Client: My target is a bacterial TIGR00725 family protein: MSESSDINKKTSASSACPVAERSGASFAVKSLDSLKIIAVLGGRECDSETYQNAYKVGKEIASRGGILICGGRTGVMEAACKGAVEEGGLTIGILPGNDISNANPYVKIPVPTGIGIARNSIIVRTCSAAIAISGKYGTLSEIAYCFQVGKPVCSLGSWKIDGLKQVSTPEEAVEFAFNLAKYATKVQRNNENL

My starting binder is a nanobody: QLQLQESGPGLVKPSETLSLTCTVSGGSSTATEIIRGWIRQPPGKGLEWIGHIDSSGRTYYNPSLENRVTISVDTSKNQFSLKLSSVTAADTAVYYCARADYIYSEDKDEEKDYRGQGTLVTVSS

Here is the predicted structure of the unmutated complex.
């Protein structure tokens, strides 16, 4: 469906990539500093309340111009991708297998890796900030990657551990992620100059 | 189905090293990848993540503990261990081992999580 850029917010047949959406009349494509890639971490299964929270998180990320990145599978990942896509946002799925056949239907950019759970390091290193929603030990390992590389991460009904910011609502989670994404970008640039 | 059991001394003196072993029993696993880890719960507090080790041997530690923690695997004994050095009374907790198994094959894409029953370790003179 090449003309079904209906995933984009209105009927404008603009480019599908939010980062390049204003290439015609603007001075330049937005810099990497202004690009916010927000990871959603969570399990392949979830109850209806968790699904609603993940969906709202995805929608809020997209409404604020962010790009959603996740493991591309079911449950929390699918709910968040659905929310983002229905709000006209872009979703990246970093998949564990060798092809894209297991991507949930709301992943717009599926990236097969063939490296299984090790793909979590790609998700974490790519994102500006992360939101953990529910989840089991696999989600905890993604949270651990965030701690190790210094990526901001909060918990929305996920693990309650020391050093992990707890939030109560999807809106609070996204507000945290966007606020801390600005700070993390500055620290990253300073370290690269050393 | 796999079962995890923590073992080790229940009492450790301050400044010494806390050493625990997790023994895995109850069958074989077809997992492609395995993550093995430790969590703890101090009295009256929430769970605290300690760290984990992946199938490649890479370790990931809670930053608040990383200078004192070592996690290792002995596959020949189907065991993995925790060492926490220079303990204080603040390290008194129930310690749990945990494991996540990932199965990736042509027809399967599964995750199975396991956690032990927990063992109390008291740091006291």
């Amino acid at each position: 469906m090449s003309e079904s850029s209906d995933i984009n917010k209105k009927t404008s047949a603009s480019s599908a990539c939010p980062v390049a959406e204003r290439s015609g009349a603007s001075f330049a494509v937005k810099s990497l500093d202004s690009l916010k890639i927000i990871a959603v971490l969570g399990g392949r299964e979830c109850d209806s309340e968790t699904y609603q929270n993940a969906y709202k998180v995805g929608k809020e990320i997209a409404s604020r111009g962010g790009i959603l990145i996740c493991g591309g599978r079911t449950g929390v990942m699918e709910a968040a991708c659905k929310g983002a896509v229905e709000e006209g946002g872009l979703t990246i799925g970093i998949l564990p297998g060798n092809d894209i056949s297991n991507a949930n239907p709301y992943v717009k950019i599926p990236v097969p890796t063939g490296i299984g759970i090790a793909r979590n390091s790609i998700i974490v290193r790519t994102c500006s900030a992360a939101i953990a929603i529910s989840g089991k030990y696999g989600t905890l390992s993604e949270i651990a990657y965030c701690f190790q590389v210094g990526k901001p991460v909060c918990s929305l009904g996920s693990w309650k551990i020391d050093g992990l910011k707890q939030v109560s609502t999807p809106e609070e989670a996204v507000e945290f992620a966007f606020n801390l994404a600005k700070y993390a970008t500055k620290v990253q640039r300073n370290n690269e100059n050393l | 189905q796999l079962q995890l059991q923590e073992s080790g001394p229940g009492l450790v003196k301050p400044s010494e090293t806390l050493s625990l072993t997790c023994t895995v029993s109850g069958g074989s696993s077809t997992a492609t990848e395995i993550i093995r880890g430790w969590i703890r719960q101090p009295p009256g507090k929430g769970l605290e993540w300690i760290g984990h080790i992946d199938s490649s041997g890479r370790t990931y530690y809670n930053p608040s503990l990383e200078n004192r923690v070592t996690i290792s695997v002995d596959t020949s004994k189907n065991q993995f261990s925790l060492k926490l050095s220079s303990v204080t009374a603040a390290d008194t907790a129930v310690y749990y081992c945990a494991r996540a198994d990932y199965i990736y094959s042509e027809d399967k894409d599964e995750e199975k999580d396991y956690r032990g029953q927990g063992t109390l370790v008291t740091v006291s003179s």

How does it sit on the target?

Consultant: All the structures and binding effects here are computed predictions, not measurements. Residues are numbered sequentially along each chain, not by an antibody scheme.

The binder's CDR3 makes several polar contacts: D109 forms salt bridges with target R44 and R73, while E111 and D113 hydrogen-bond to the target backbone at G138 and Y137, respectively. Binder A98 and A100 lie against that same Y137, and binder E33, I35 and Y102 gather around target I117. Framework W49 and P63, with H52 and Y60 of CDR2, cover the target's helical stretch from L140 to Q148.

Client: Can I order D54E with Y102F without worrying about losing binding?

Consultant: Yes, binding is predicted to improve. In CDR3, F102 keeps the tyrosine's contact with target I117 and adds G138, so the hydroxyl seems dispensable. Position 54 in CDR2 has no steady contact before or after. Elsewhere, binder L47 gains a backbone-to-backbone hydrogen bond with target D162, and binder E111 meets target K136. Neither mutation can take sole credit. Both enter the template, the best design so far, on which each mutant is built.

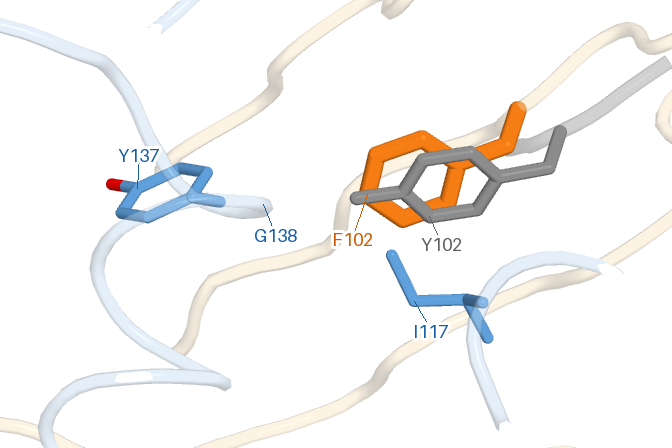
Y102F is shown near target I117, Y137 and G138, with the old side chain gray, the new one orange and target residues blue. Throughout, dashed lines are the polar contacts of just the one model drawn; the text counts only contacts that most of the models share.

Client: Does the Y60L mutant show enhanced affinity over the template?

Consultant: Yes, predicted affinity is enhanced. The CDR2 tyrosine rests on target Y145 and Q148, whereas leucine rests on A144 and Y145. Hydrogen bonds also appear from binder E54 to target Y145 and from binder D113 to the target's Y137 backbone. A smaller hydrophobic side chain may fit this helix more snugly. Y60L joins the template.

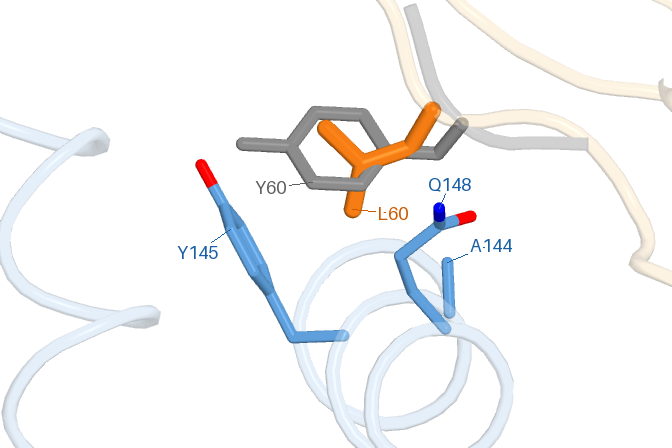
Y60L is shown with target A144, Y145 and Q148.

Client: Is E111D harmful or helpful?

Consultant: Harmful, the prediction says. The CDR3 glutamate hydrogen-bonds to the target backbone at Y137 and G138, while aspartate lies against target R44 instead. The charge is unchanged, so the likely problem is reach, aspartate being one carbon shorter. E111 stays.

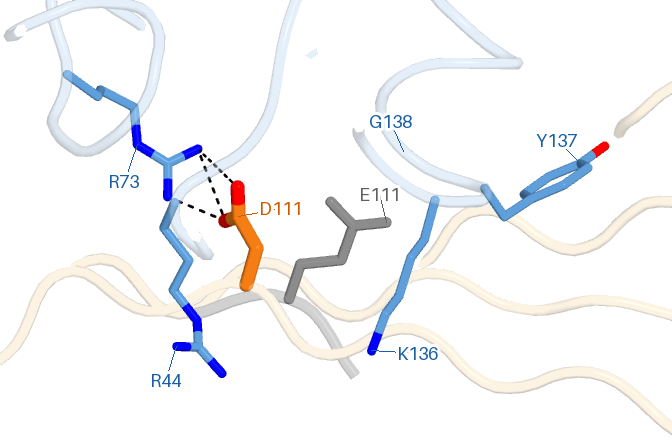
E111D is shown with target R44, Y137 and G138.

Client: Can I order E54Y without risking binding?

Consultant: No, binding is expected to drop. Both side chains touch target I117, but tyrosine replaces the hydrogen bond to target Y145 with simple packing. That bond may be worth more than the added packing, including some elsewhere, such as binder H52 on target L140. The template keeps E54.

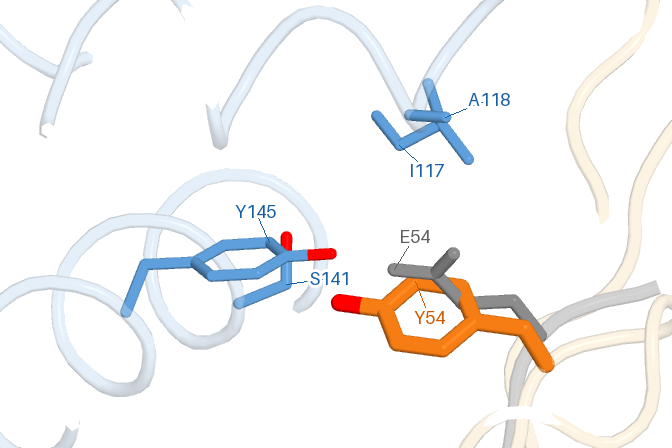
E54Y is shown with target I117 and Y145.

Client: Does R58I enhance affinity over the template?

Consultant: Yes, modelled affinity rises. The CDR2 arginine leans on target Y145 and hydrogen-bonds to it, whereas isoleucine only grazes target A118 and Y145. Binder L60 gains contact with target Q148, perhaps because the loop settles differently, but the contacts do not really explain the gain. R58I is carried forward.

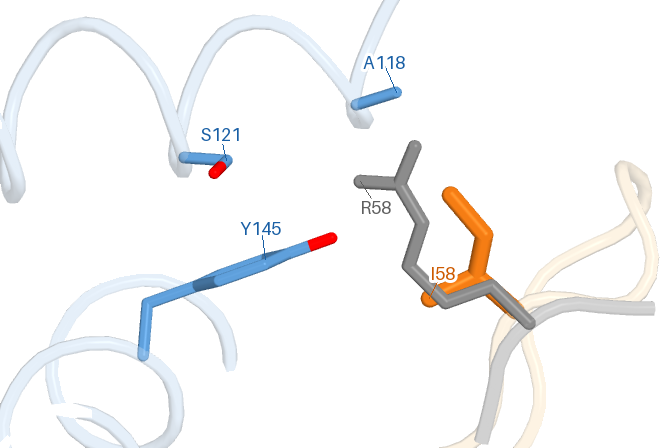
R58I is shown with target A118, S121 and Y145.

Client: Is E111M harmful or helpful?

Consultant: Very harmful, by prediction. Methionine reaches target G138 but loses the glutamate's hydrogen bonds to the backbone there and at Y137. Length alone seems insufficient without a carboxylate to accept those bonds. The template is unchanged.

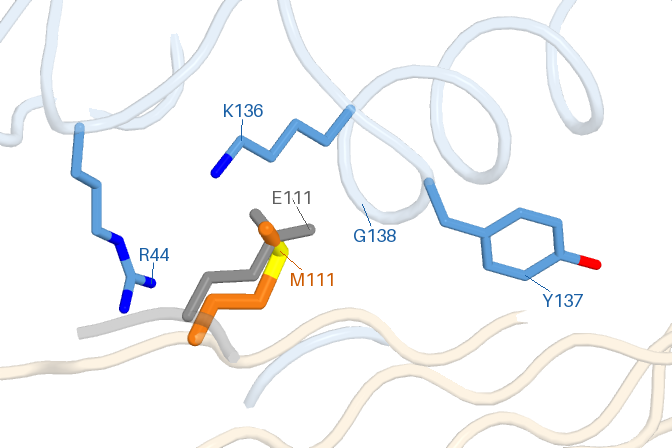
E111M is shown with target Y137 and G138.

Client: Can I order D113W without losing binding?

Consultant: Yes, predicted binding holds steady. Like the CDR3 aspartate, tryptophan lies against target K136 and Y137. It adds target W159 but gives up the hydrogen bond to the Y137 backbone. Target Y137 also gains a hydrogen bond from binder H52 and loses touch with binder A98. These changes may cancel out, and D113 stays.

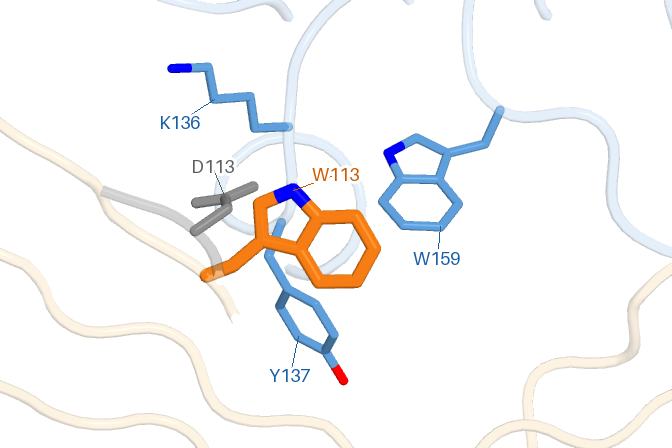
D113W is shown with target K136, Y137 and W159.

Client: Does the mutant with E33Y and I35V show enhanced affinity?

Consultant: No, predicted affinity is greatly diminished. In CDR1, E33 touches target G116 and I117 and hydrogen-bonds to the I117 backbone. Tyrosine touches target I117 and A118 without that bond, and the shorter V35 loses the isoleucine's hold on I117. Binder L47 also loses its bond to target D162, though binder E54 gains one to target S141. A looser grip around I117 is a plausible cause, but the mutations cannot be judged separately. Neither is kept.

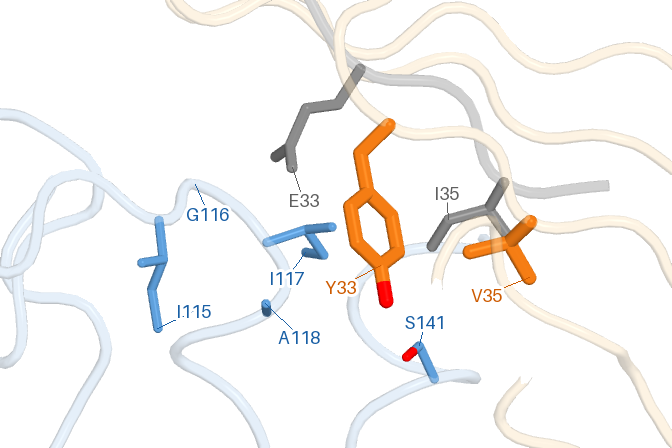
E33Y and I35V are shown with target G116, I117 and A118.

Client: Is Y104W harmful or helpful?

Consultant: Neither, as modelled. Both rings rest on P96 in a target loop, so the larger one apparently adds nothing useful at this CDR3 position. The template keeps Y104.

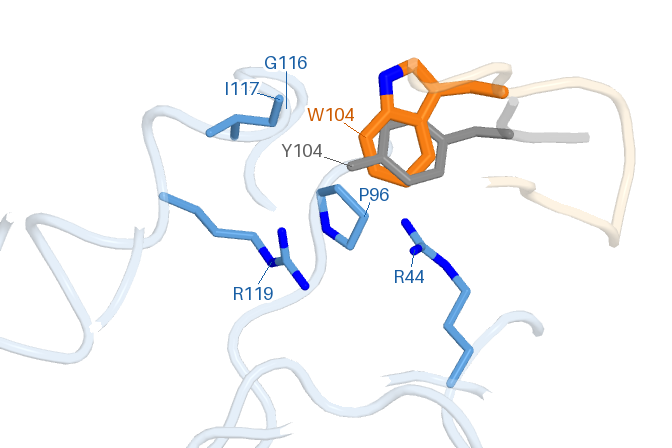
Y104W is shown with target P96, G116 and R119.

Client: Can I order S105L without worrying about binding?

Consultant: Yes, binding is expected to stay about level. Neither side chain at this CDR3 position engages the target steadily, which probably explains the tolerance. Target Y137 gains contact with binder R115 and loses it with binder A100. S105 stays.

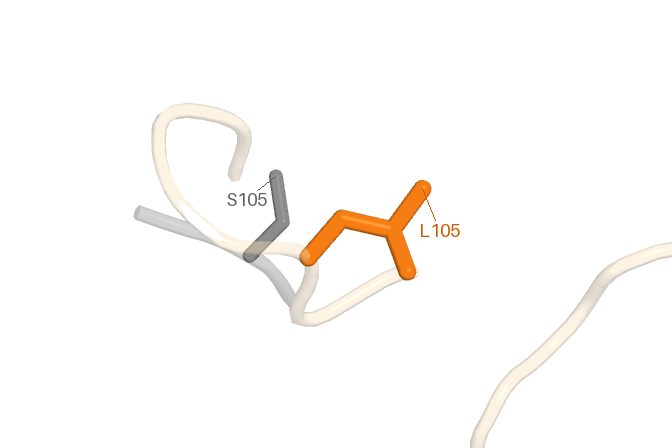
S105L is shown with no target residue close enough to draw.

Client: Does Y114D improve on the template's affinity?

Consultant: No, computed affinity is diminished. Neither residue has a steady target contact, so the contacts offer no explanation. The tyrosine might support the shape of CDR3, but that is conjecture. Y114 stays.

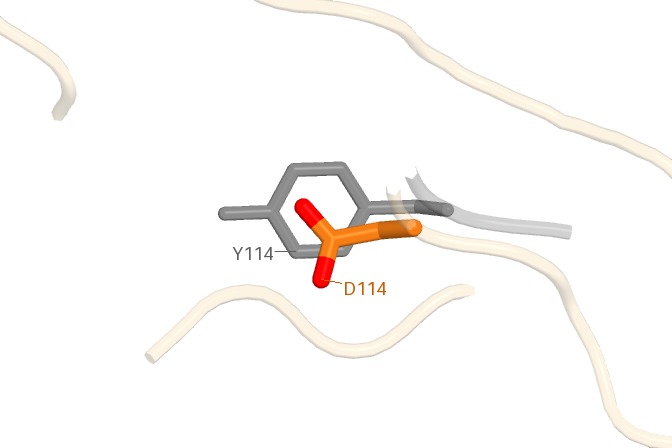
Y114D is shown with no target residue near enough to appear.

Client: Would E111H hurt or help?

Consultant: It is predicted to hurt badly. Histidine only brushes target G43 and R44, and the hydrogen bonds to the target's Y137 and G138 backbone disappear. The ring presumably cannot imitate a carboxylate on a flexible arm. A new contact between binder I39 and target W159 does not rescue the mutant, so E111 stays.

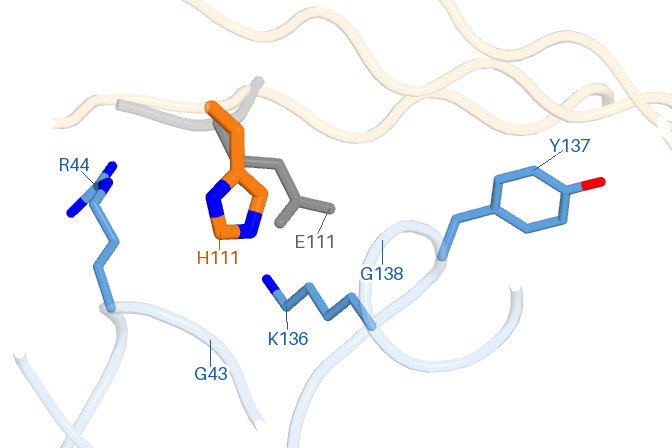
E111H is shown with target G43, R44, Y137 and G138.

Client: Can I order H52Y with D109N without losing binding?

Consultant: No, predicted binding drops sharply. Neutral N109 still touches target R44 and R73, but hydrogen bonds replace the aspartate's salt bridges. Binder Y52 keeps the histidine's contact with target S141, adds a bond to its backbone and reaches target A144. Target D162 loses its bond to binder L47, though it also escapes the like charge of binder E48. Lost attraction to the arginines or extra bulk at 52 could be responsible, and this mutant cannot tell us which. Neither mutation is kept.

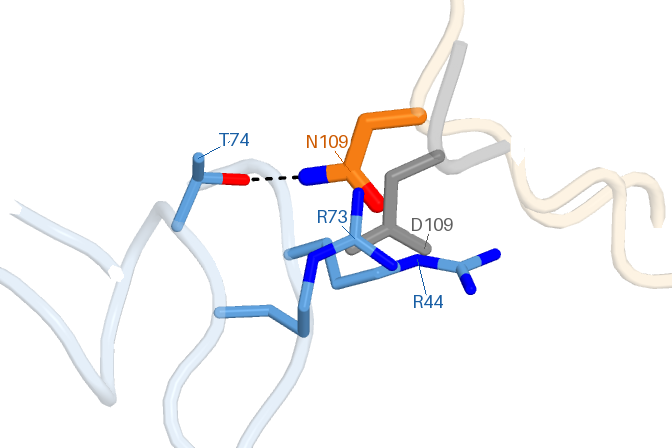
D109N is shown with target R44, R73 and T74.

Client: Does the A100F mutant show enhanced affinity?

Consultant: No, modelled affinity is far lower. Alanine sits against target Y137, and phenylalanine extends to G138 as well, while binder W49 picks up target I161. However, binder E111 and D113 lose their hydrogen bonds to the target backbone. The ring probably crowds these neighbors out of position. A100 stays.

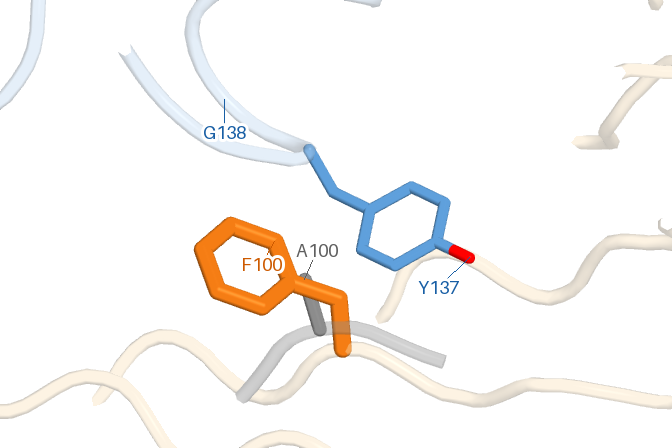
A100F is shown with target Y137 and G138.

Client: Is L60D harmful or helpful?

Consultant: Severely harmful, in the prediction. Aspartate touches target A144, Y145 and Q148 just as leucine does, and even adds a hydrogen bond to the Y145 backbone. The likely cost is stripping water from a charged group to place it on a largely nonpolar patch. The template keeps L60.

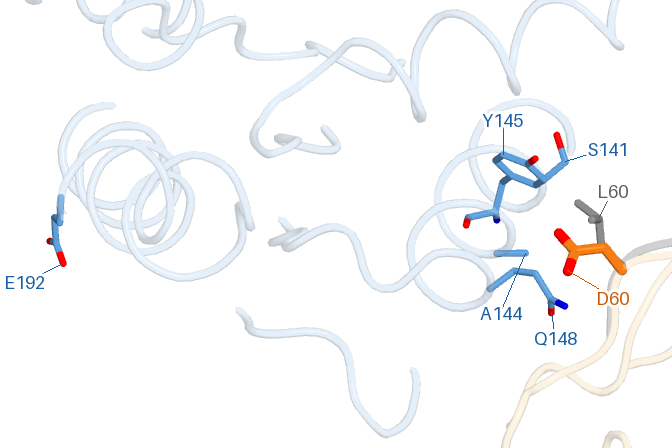
L60D is shown with target A144, Y145 and Q148.

Client: Can I order E111N and keep binding?

Consultant: No, a large drop is expected. Asparagine makes only glancing contact with target R44 and lacks the bonds to the target's Y137 and G138 backbone. Binder D109 also loses its packing and salt bridge with R44. Being shorter and neutral, asparagine seems to offer neither the reach nor the charge of glutamate. E111 stays.

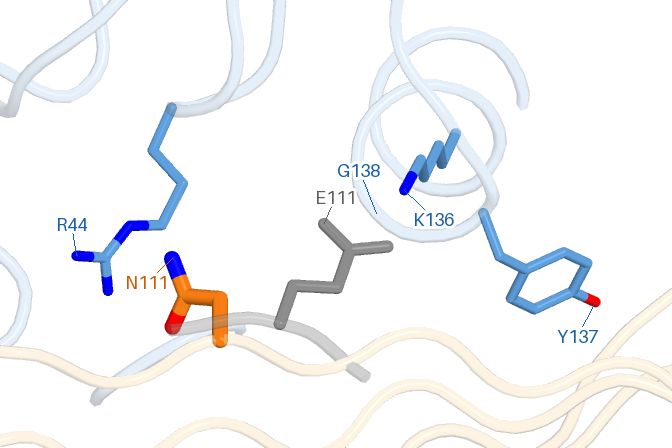
E111N is shown with target R44, Y137 and G138.

Client: Does E54L with Y104M enhance affinity over the template?

Consultant: No, predicted affinity is diminished. Leucine loses the hydrogen bond to target Y145 and merely skims that residue and target I117, A118 and S141. Methionine keeps the tyrosine's contact with target P96. The lost bond is a plausible cause, echoing E54Y, but Y104M may contribute. Neither is kept.

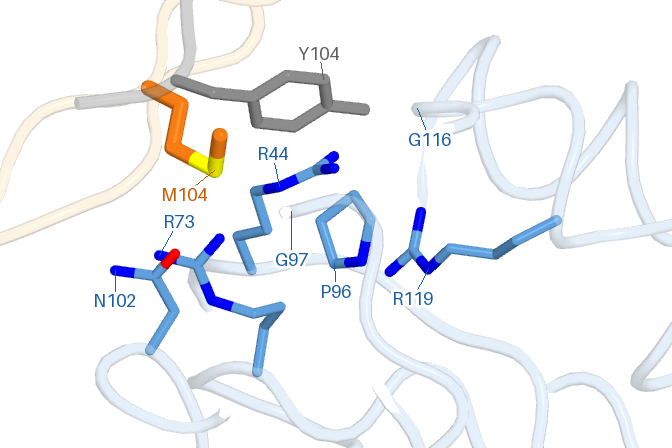
Y104M is shown with target P96, G116 and R119.

Client: Which design comes out best overall?

Consultant: The template carrying D54E, R58I, Y60L and Y102F. It is predicted to bind far better than the start, and its interface is modelled with confidence.

Its sequence is: QLQLQESGPGLVKPSETLSLTCTVSGGSSTATEIIRGWIRQPPGKGLEWIGHIESSGITLYNPSLENRVTISVDTSKNQFSLKLSSVTAADTAVYYCARADFIYSEDKDEEKDYRGQGTLVTVSS

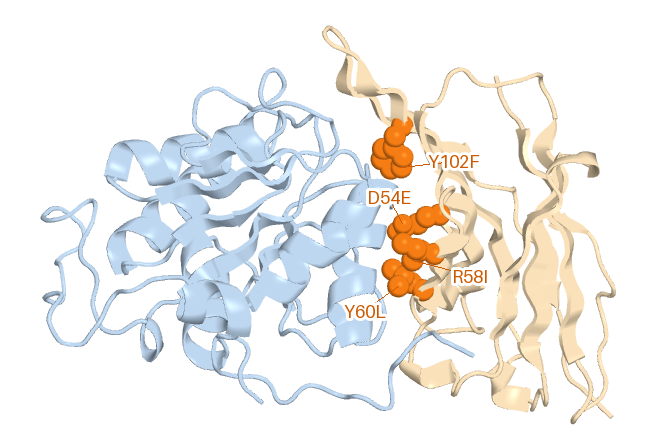
The whole final complex is shown with the target pale blue, the binder pale orange and side chains that differ from the start as orange spheres.

Client: What does this target want from a binder?

Consultant: The predictions most clearly favor glutamate at binder position 111, reaching the target backbone at Y137 and G138. Aspartate, methionine, histidine and asparagine all fall short. They also favor a small residue at binder 100, apparently to leave room for those bonds, and leucine at binder 60 against the target helix. Isoleucine beats arginine at binder 58, for unclear reasons, and binder E54 seems worth keeping for its bond to target Y145.

Less certainly, because the evidence comes from paired mutations, they favor binder E33, I35 and F102 around target I117, binder H52 at target S141, and a negative charge at binder 109 facing target R44 and R73. Framework W49 and P63 supply hydrophobic contact but are untested.

Binder positions 104, 105 and 113 each tolerate a larger side chain without predicted gain. The changes to avoid are replacing binder E111, adding bulk at 100, and putting aspartate at 60 or at 114, even though 114 has no steady target contact.